The starting design was a 70-residue minibinder that laid its first strand alongside a strand of its target and rested its first helix against a target helix and the loop leading into it. The target was a Bet v I/Major latex protein domain-containing protein from Brassicales.

Target sequence: MTSIQTLDLEIQVNMTAGRFFNSFKKKEGNFTDKTEAVSVHRDDPKSNSSIQIWNFIVDGKMEQVKEKIEVDEENKSVSFLAIEGDVLEQYKSYKITLDVVPRDGVCVAKWTWEYEKIHDDVPIPTKYIAFVADYTRDLETRLLSES

Starting binder sequence: MIRIHIEASASDADYVFELFARYLGANEGERAEMKKEFDARKAEMERTGRSAIFLLDADGRVIPKEPAPN

Structure prediction before any mutation:
């Protein structure tokens, strides 16, 4: 039995924290070249909680994850808790939290992983770290182009 | 700016190396030097049976210090 492990990724994003954070509150998912999000219903339109299905390409393969998304607007934080999907074939728990931290005119996207491997020979989730890093850069580019 | 903080075992050290090399934009010589450093850390981790913290920060690669000698 493995224990819960954590890791952190921080990426500067060249827009205000509000602008970047607000992209995660959209009813439609965020689209990049490597994602094909399929939004699922929010049970209560006023809820900070939703369930989304993400189809994405990682290491040249299509993967799918069903996630419970919780938005904390006050702290500019979004958590993504895997409840079904390919990622749970290797990890019996898998949660990513985004904290958007303001910096003089820009922000930092701080991504924190909390995960537990199903067994010791499962690799750490570096492919998903790389995916999220690329996703963050692609999303930044897309959002900046929308002016 | 990209920063990455990972605690990993010896068996994961090569995965960490590849991830860090991707984001440093290292040329072939820089990558070879970094690989030597990771291999030395991996060998120490195998000898001690301990995990290590690997840190990539904004001013380049920063690998956690080795434990002080006895």
């Amino acid at each position: 039995m493995t224990s819960i492990q954590t890791l952190d990724l921080e990426i500067q994003v060249n827009m205000t924290a509000g602008r970047f954070f607000n992209s995660f509150k959209k009813k439609e998912g965020n689209f990049t070249d490597k994602t094909e999000a399929v939004s699922v219903h929010r049970d209560d339109p006023k809820s900070n909680s939703s369930i989304q299905i993400w189809n994405f390409i990682v290491d040249g393969k299509m993967e799918q994850v069903k996630e419970k998304i919780e938005v904390d607007e006050e702290n500019k934080s979004v958590s993504f808790l895997a409840i079904e999907g390919d990622v749970l074939e290797q990890y019996k728990s898998y949660k990513i939290t985004l904290d958007v931290v303001p910096r003089d005119g820009v922000c930092v996207a701080k991504w924190t992983w909390e995960y537990e491997k199903i067994h010791d020979d499962v690799p750490i989730p570096t492919k998903y770290i790389a995916f999220v890093a690329d996703y963050t850069r692609d999303l930044e580019t897309r959002l900046l182009s929308e002016s | 700016m990209i920063r990455i903080h990972i605690e990993a075992s010896a068996s994961d050290a090569d995965y960490v190396f590849e991830l860090f090399a991707r984001y440093l934009g290292a040329n072939e010589g820089e990558r070879a030097e970094m690989k030597k450093e990771f291999d030395a850390r991996k060998a120490e981790m195998e000898r001690t049976g301990r995990s290590a913290i690997f840190l990539l920060d904004a001013d380049g690669r920063v690998i956690p210090k080795e434990p002080a000698p006895n």

Every structure and every verdict on binding here came from computation, and none from measurement.

Along the paired strands, binder M1, R3 and H5 made backbone hydrogen bonds with target Q12, E10 and D8, respectively. Between them, binder I2 lay against target L9 and I11, I4 against L9, and I6 against L7. On the binder helix, D12 formed a salt bridge with target K117 and a hydrogen bond to the backbone of I124. Binder Y15 leaned on target P123 and T126, and L19 nestled among T126, I129 and A130. Farther along, binder R22 paired with target D134, while Y23 covered A130 and A133 and hydrogen-bonded to D134 and the A130 backbone.

Each design was compared with the parent sequence, meaning the best one found up to that point.

The first design combined A8→G with R22→N and was a poorer predicted binder. Binder A8 had only grazed target I124, and glycine made no lasting contact. Asparagine at position 22, shorter than arginine and uncharged, gave up the salt bridge to target D134, and binder Y23 lost its hydrogen bond to the same aspartate. These losses were a plausible cause, although glycine may also have loosened the strand.

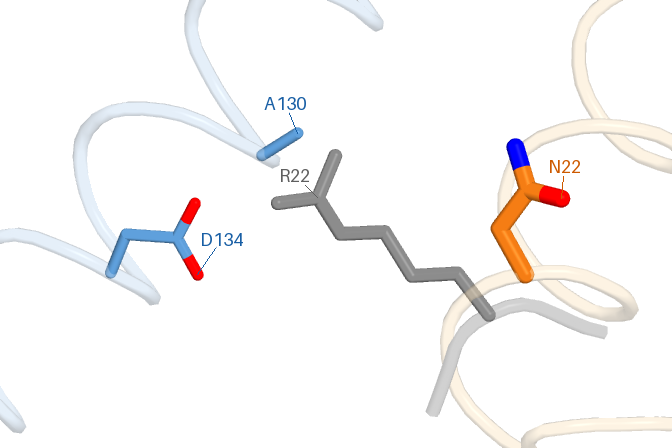
Binder R22→N is shown near target A130 and D134, with the old side chain gray, the new one orange and the target residues blue. Throughout, dashed lines are the polar contacts of just the one model drawn; the description keeps to bonds found in a majority of the models.

Y23→K was predicted to weaken binding. The lysine still lay over target A130 and A133 and formed a salt bridge with D134, while binder R22 gained one with target D59. The tyrosine's hydrogen bond to the A130 backbone disappeared, however. Exposed charge pairs compete with water, so the new ones may have returned too little to offset the exchange.

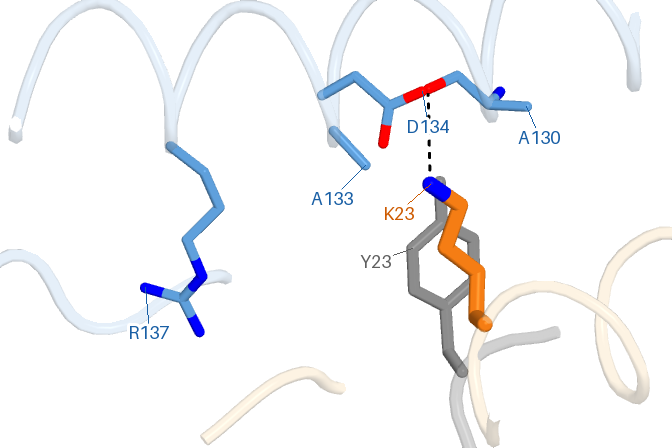
Binder Y23→K is shown with target A130, A133, D134 and R137.

Pairing E7→D with L19→K was predicted to destabilize the complex severely, and the binder could no longer be placed reliably. Binder E7 had made no persistent contact, whereas L19 had sat in the largely nonpolar patch of target T126, I129 and A130. Burying a charge there was the likelier problem, though neither substitution was tried alone.

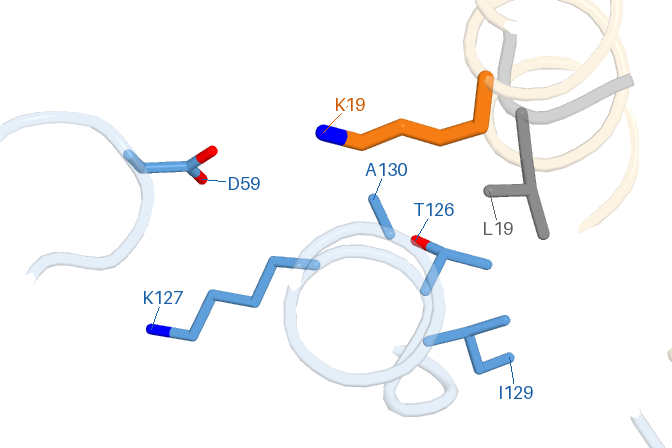
Binder L19→K is laid onto the parent's pose, beside target D59, T126, K127, I129 and A130.

With R3→I, the design became a poorer predicted binder. The backbone hydrogen bond to target E10 survived, but isoleucine did not lie against that glutamate as arginine had, and binder I2 lost contact with target L9. Isoleucine generally suits a strand, yet its short, branched side chain may have lacked the reach needed here.

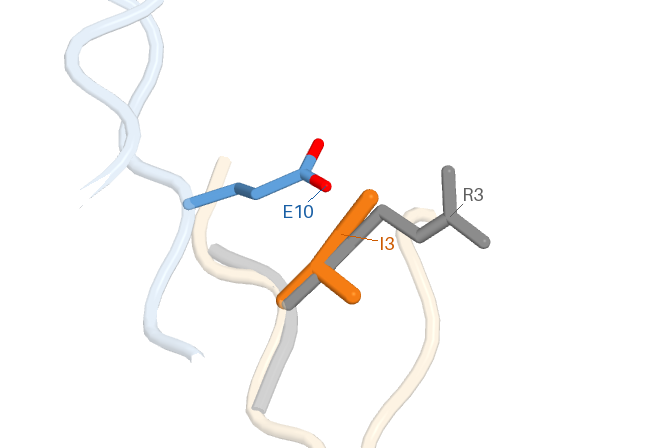
Binder R3→I is shown opposite target E10.

A design carrying H5→N and A8→W was predicted to bind much more weakly. Binder N5 kept the backbone hydrogen bond to target D8, W8 brushed target I124 much as alanine had, and binder I6 gained a contact with I124. These small differences did not explain so large a decline.

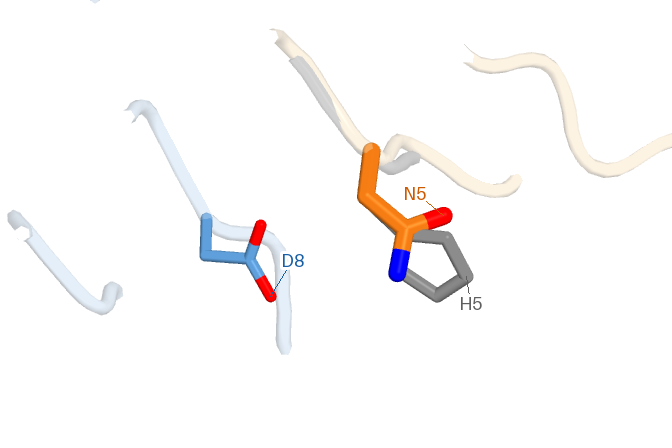
Binder H5→N is shown opposite target D8.

I4→Y together with H5→N was predicted to destabilize the complex greatly, leaving no dependable binding arrangement. Binder I4 had fitted against target L9, and a bulkier ring with a polar tip may have crowded that junction. H5→N was also present in the previous design, however, so it could not be dismissed as a cause.

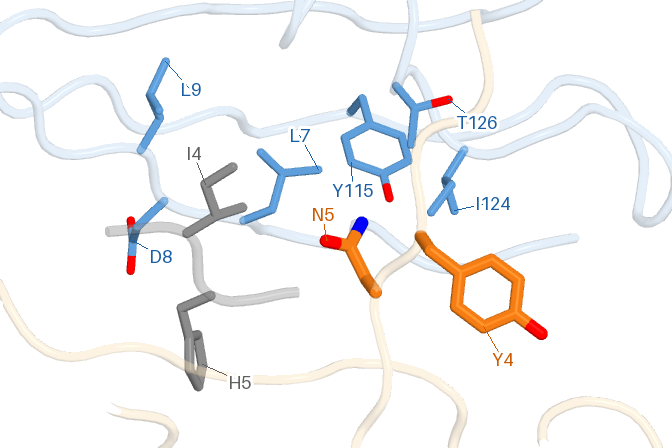
Binder H5→N and I4→Y are overlaid on the parent's pose, with target L7, D8, L9, Y115, I124 and T126.

On its own, A8→I gave a far poorer predicted binder, whose position on the target was uncertain. The original alanine had made only glancing contact with target I124. The result suggested that there was little room for a larger side chain, either at the interface or within the binder's own fold. A position can be sensitive even when it hardly meets the target.

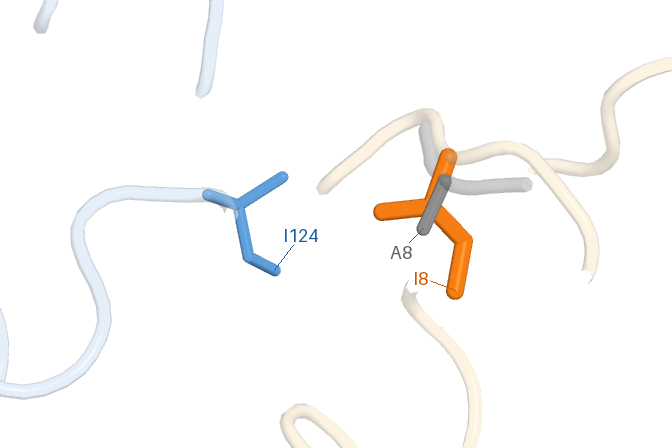
Binder A8→I is shown near target I124.

Predicted binding weakened sharply when I4→R was combined with Y23→H, and no trustworthy model of the complex emerged. Arginine put a charge where binder I4 had met the hydrophobic target L9. Histidine, meanwhile, lacked tyrosine's reach toward target A130 and D134. Either could have mattered, though both designs that replaced I4 had fared very badly.

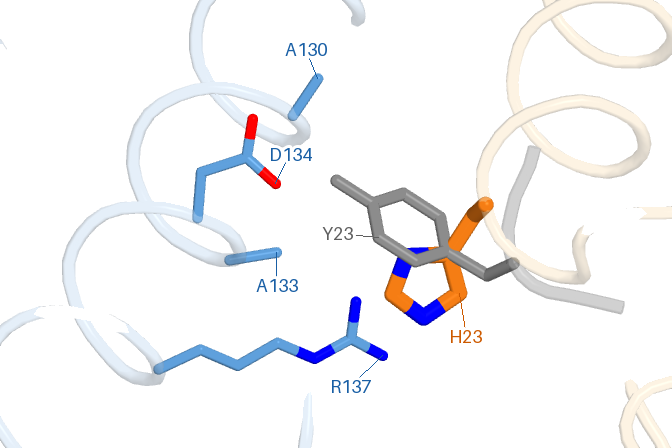
Binder Y23→H is superimposed on the parent's pose, next to target A130, A133, D134 and R137.

P64→V was predicted to stabilize the complex. This position lay in the binder's third strand, and neither residue made sustained contact with the target. Elsewhere, binder R22 settled against target A130, and binder Y15 lost contact with target T126. Proline lacks a backbone amide hydrogen and often disrupts sheets, whereas valine favors them, so the benefit may have come through the binder's fold. This design became the parent sequence.

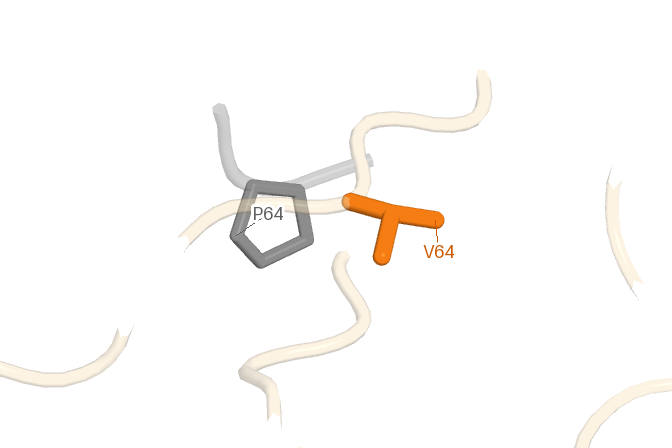
Binder P64→V is shown, with no target residue close enough to be drawn.

H5→R left predicted binding essentially unchanged. Arginine preserved the backbone hydrogen bond with target D8 and added a salt bridge to it, while binder R22 lost its contact with target A130. The added charge pair apparently brought no net benefit, and the parent sequence kept H5.

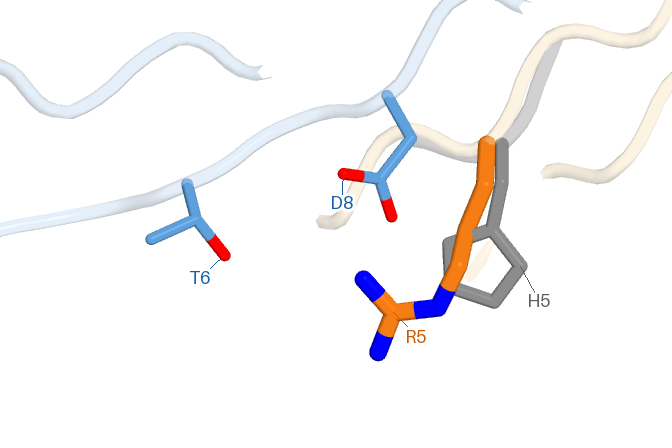
Binder H5→R is shown with target T6 and D8.

The design with I2→A and R22→H was a much poorer predicted binder. Alanine gave up the contact with target L9 and merely skimmed E10, I11 and R137, while histidine lost arginine's hold on target A130 and D134. Hydrogen bonds from binder M1, D12 and Y23 to the target backbone also vanished. Shortening side chains on both the strand and the helix seemed to loosen the whole interface.

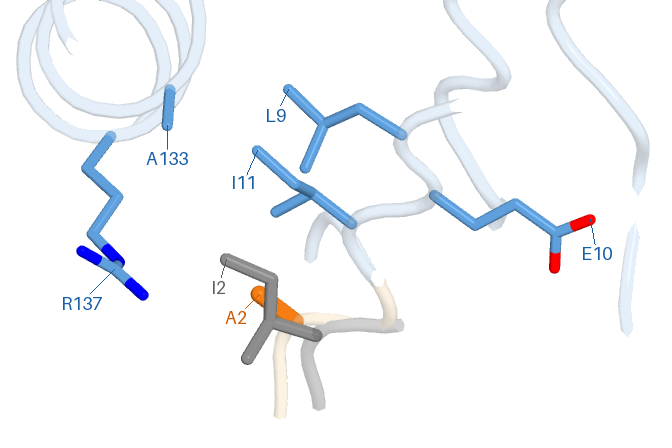
Binder I2→A is shown among target L9, E10, I11, A133 and R137.

Introducing H5→Y and R22→W was predicted to weaken binding greatly. Binder Y5 retained the backbone bond to target D8. Tryptophan spread across target A130, A133 and D134 but could not form a salt bridge. Binder Y23 traded its bond to the A130 backbone for contacts with target R137, and binder I2 came away from target L9. Aromatic bulk may have been a poor replacement for the charge at position 22, although Y5 could have shared the blame.

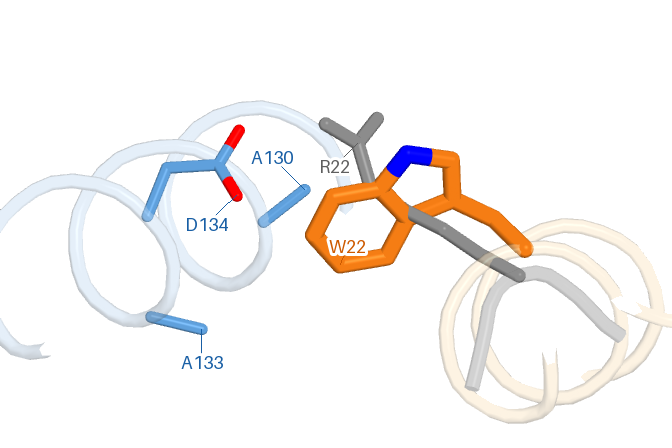
Binder R22→W is shown with target A130, A133 and D134.

Y15→H with V62→E was predicted to destabilize the complex. Histidine still rested on target P123, and position 62, in the binder's third strand, had no stable target contact before or after. Binder R3 lost the salt bridge it made with target E10 in the parent sequence, and binder R22 slipped off target A130. The effect may have been indirect and could not be assigned to either substitution.

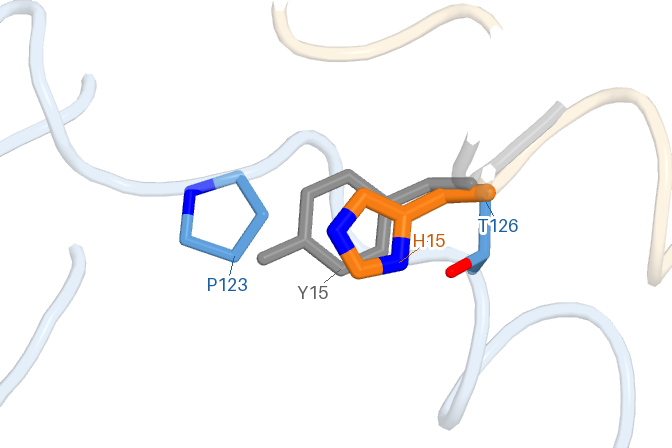
Binder Y15→H is shown beside target P123 and T126.

R22→N, this time alone, produced a poorer predicted binder. Asparagine kept neither the contact with target A130 nor the salt bridge with D134. With no second substitution to cloud the comparison, this supported the idea that arginine's length and positive charge suited this part of the target helix.

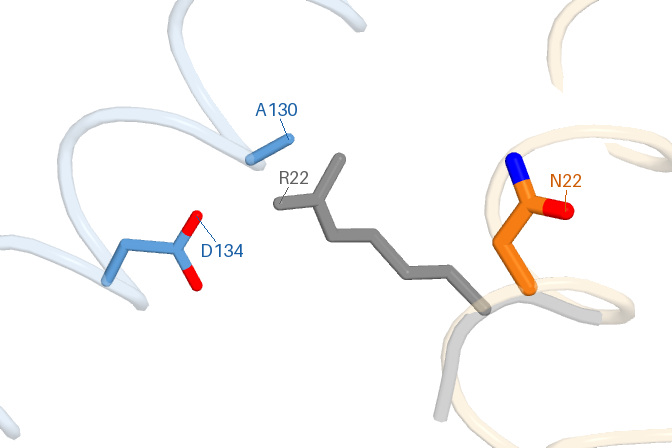
Binder R22→N is shown with target A130 and D134.

The substitution I6→F was predicted to weaken binding. Phenylalanine maintained the contact with target L7 and also reached I124, while binder Y23 gained a contact with target R137. The added contacts did not account for the result, though the rigid ring may have fitted less comfortably than isoleucine beside the paired strands.

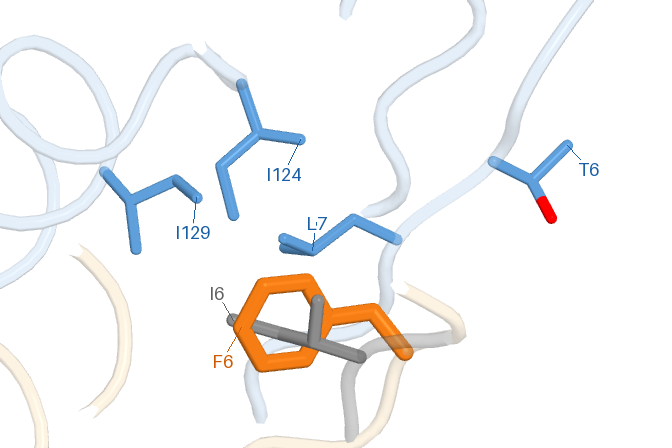
Binder I6→F is shown among target T6, L7, I124 and I129.

Combining R3→I with A8→L gave a far poorer predicted binder that could not be positioned with any certainty. The design removed the arginine that paired with target E10 and enlarged the small residue near target I124. R3→I had been unfavorable alone in the earlier parent sequence, and the steeper fall here was consistent with position 8 tolerating little bulk.

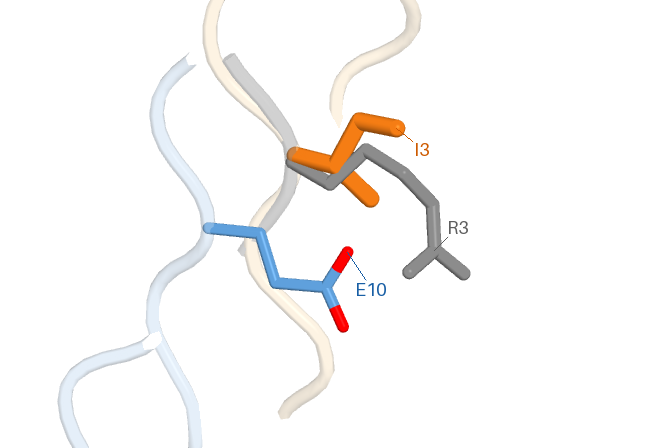
Binder R3→I is shown across from target E10.

After R3→Y, the predicted stability of the complex was about the same. Tyrosine lost the salt bridge to target E10 but kept the backbone hydrogen bond and still lay against the glutamate. Set beside the isoleucine result, this suggested that covering E10 mattered more than matching its charge. The parent sequence retained R3.

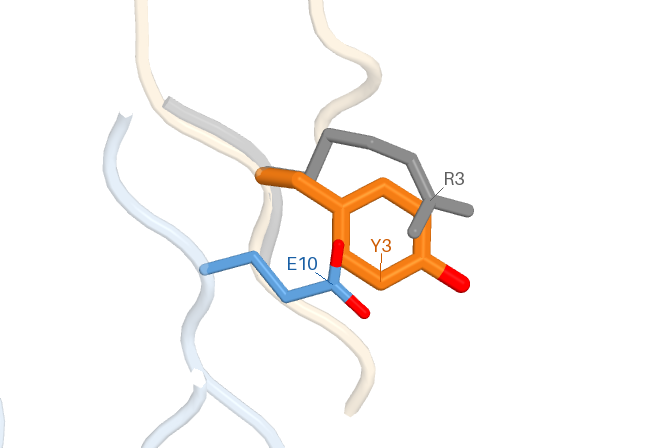
Binder R3→Y is shown opposite target E10.

Y23→I together with S51→P was predicted to strengthen binding. Isoleucine lost the hydrogen bond to the backbone of target A130 and only brushed A133, while binder loop position 51 had no lasting target contact in either form. Binder R22 gained a salt bridge with target D59, and binder I2 lost contact with target L9. The D59 bridge had also appeared with the unfavorable Y23→K, so it was not a sufficient explanation. Proline may have stiffened the loop, but the contributions could not be separated. Both substitutions were carried forward.

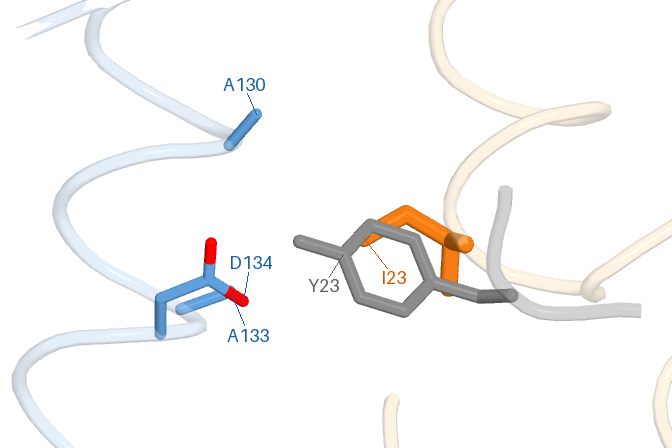
Binder Y23→I is shown with target A130, A133 and D134.

The best design overall therefore carried Y23→I, S51→P and P64→V. It was a far better predicted binder than the starting design, and its interface was modelled with confidence.

Final binder sequence: MIRIHIEASASDADYVFELFARILGANEGERAEMKKEFDARKAEMERTGRPAIFLLDADGRVIVKEPAPN

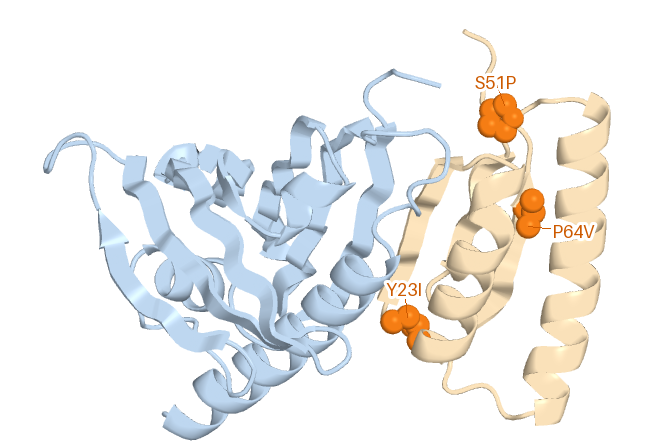
The whole final complex is shown with the target pale blue, the binder pale orange and the side chains changed by Y23→I, S51→P and P64→V as orange spheres.

Taken together, the predictions favored a binder strand whose positions 1, 3 and 5 paired through the backbone with target Q12, E10 and D8, with isoleucines at 2, 4 and 6 against target I11, L9 and L7. Position 3 accepted arginine or tyrosine, position 5 accepted histidine or arginine, and position 8 did best as alanine.

On the binder helix, they favored hydrophobic L19 against target T126, I129 and A130, and the long, positive R22 reaching target D134 and D59. Acidic D12 at target K117 and I124, and aromatic Y15 on target P123, completed the interface, though the former was never varied and the latter never alone. Position 23 did not need its tyrosine, at least alongside P51, and a strand-friendly valine at 64 helped from outside the interface.

The predictions argued against bulk at position 8, phenylalanine at 6, isoleucine at 3, lysine at 23 and giving up arginine at 22. On the less certain evidence of paired substitutions, they also disfavored trimming I2, placing asparagine at 5, adding bulk or charge at 4, and putting a charge at 19.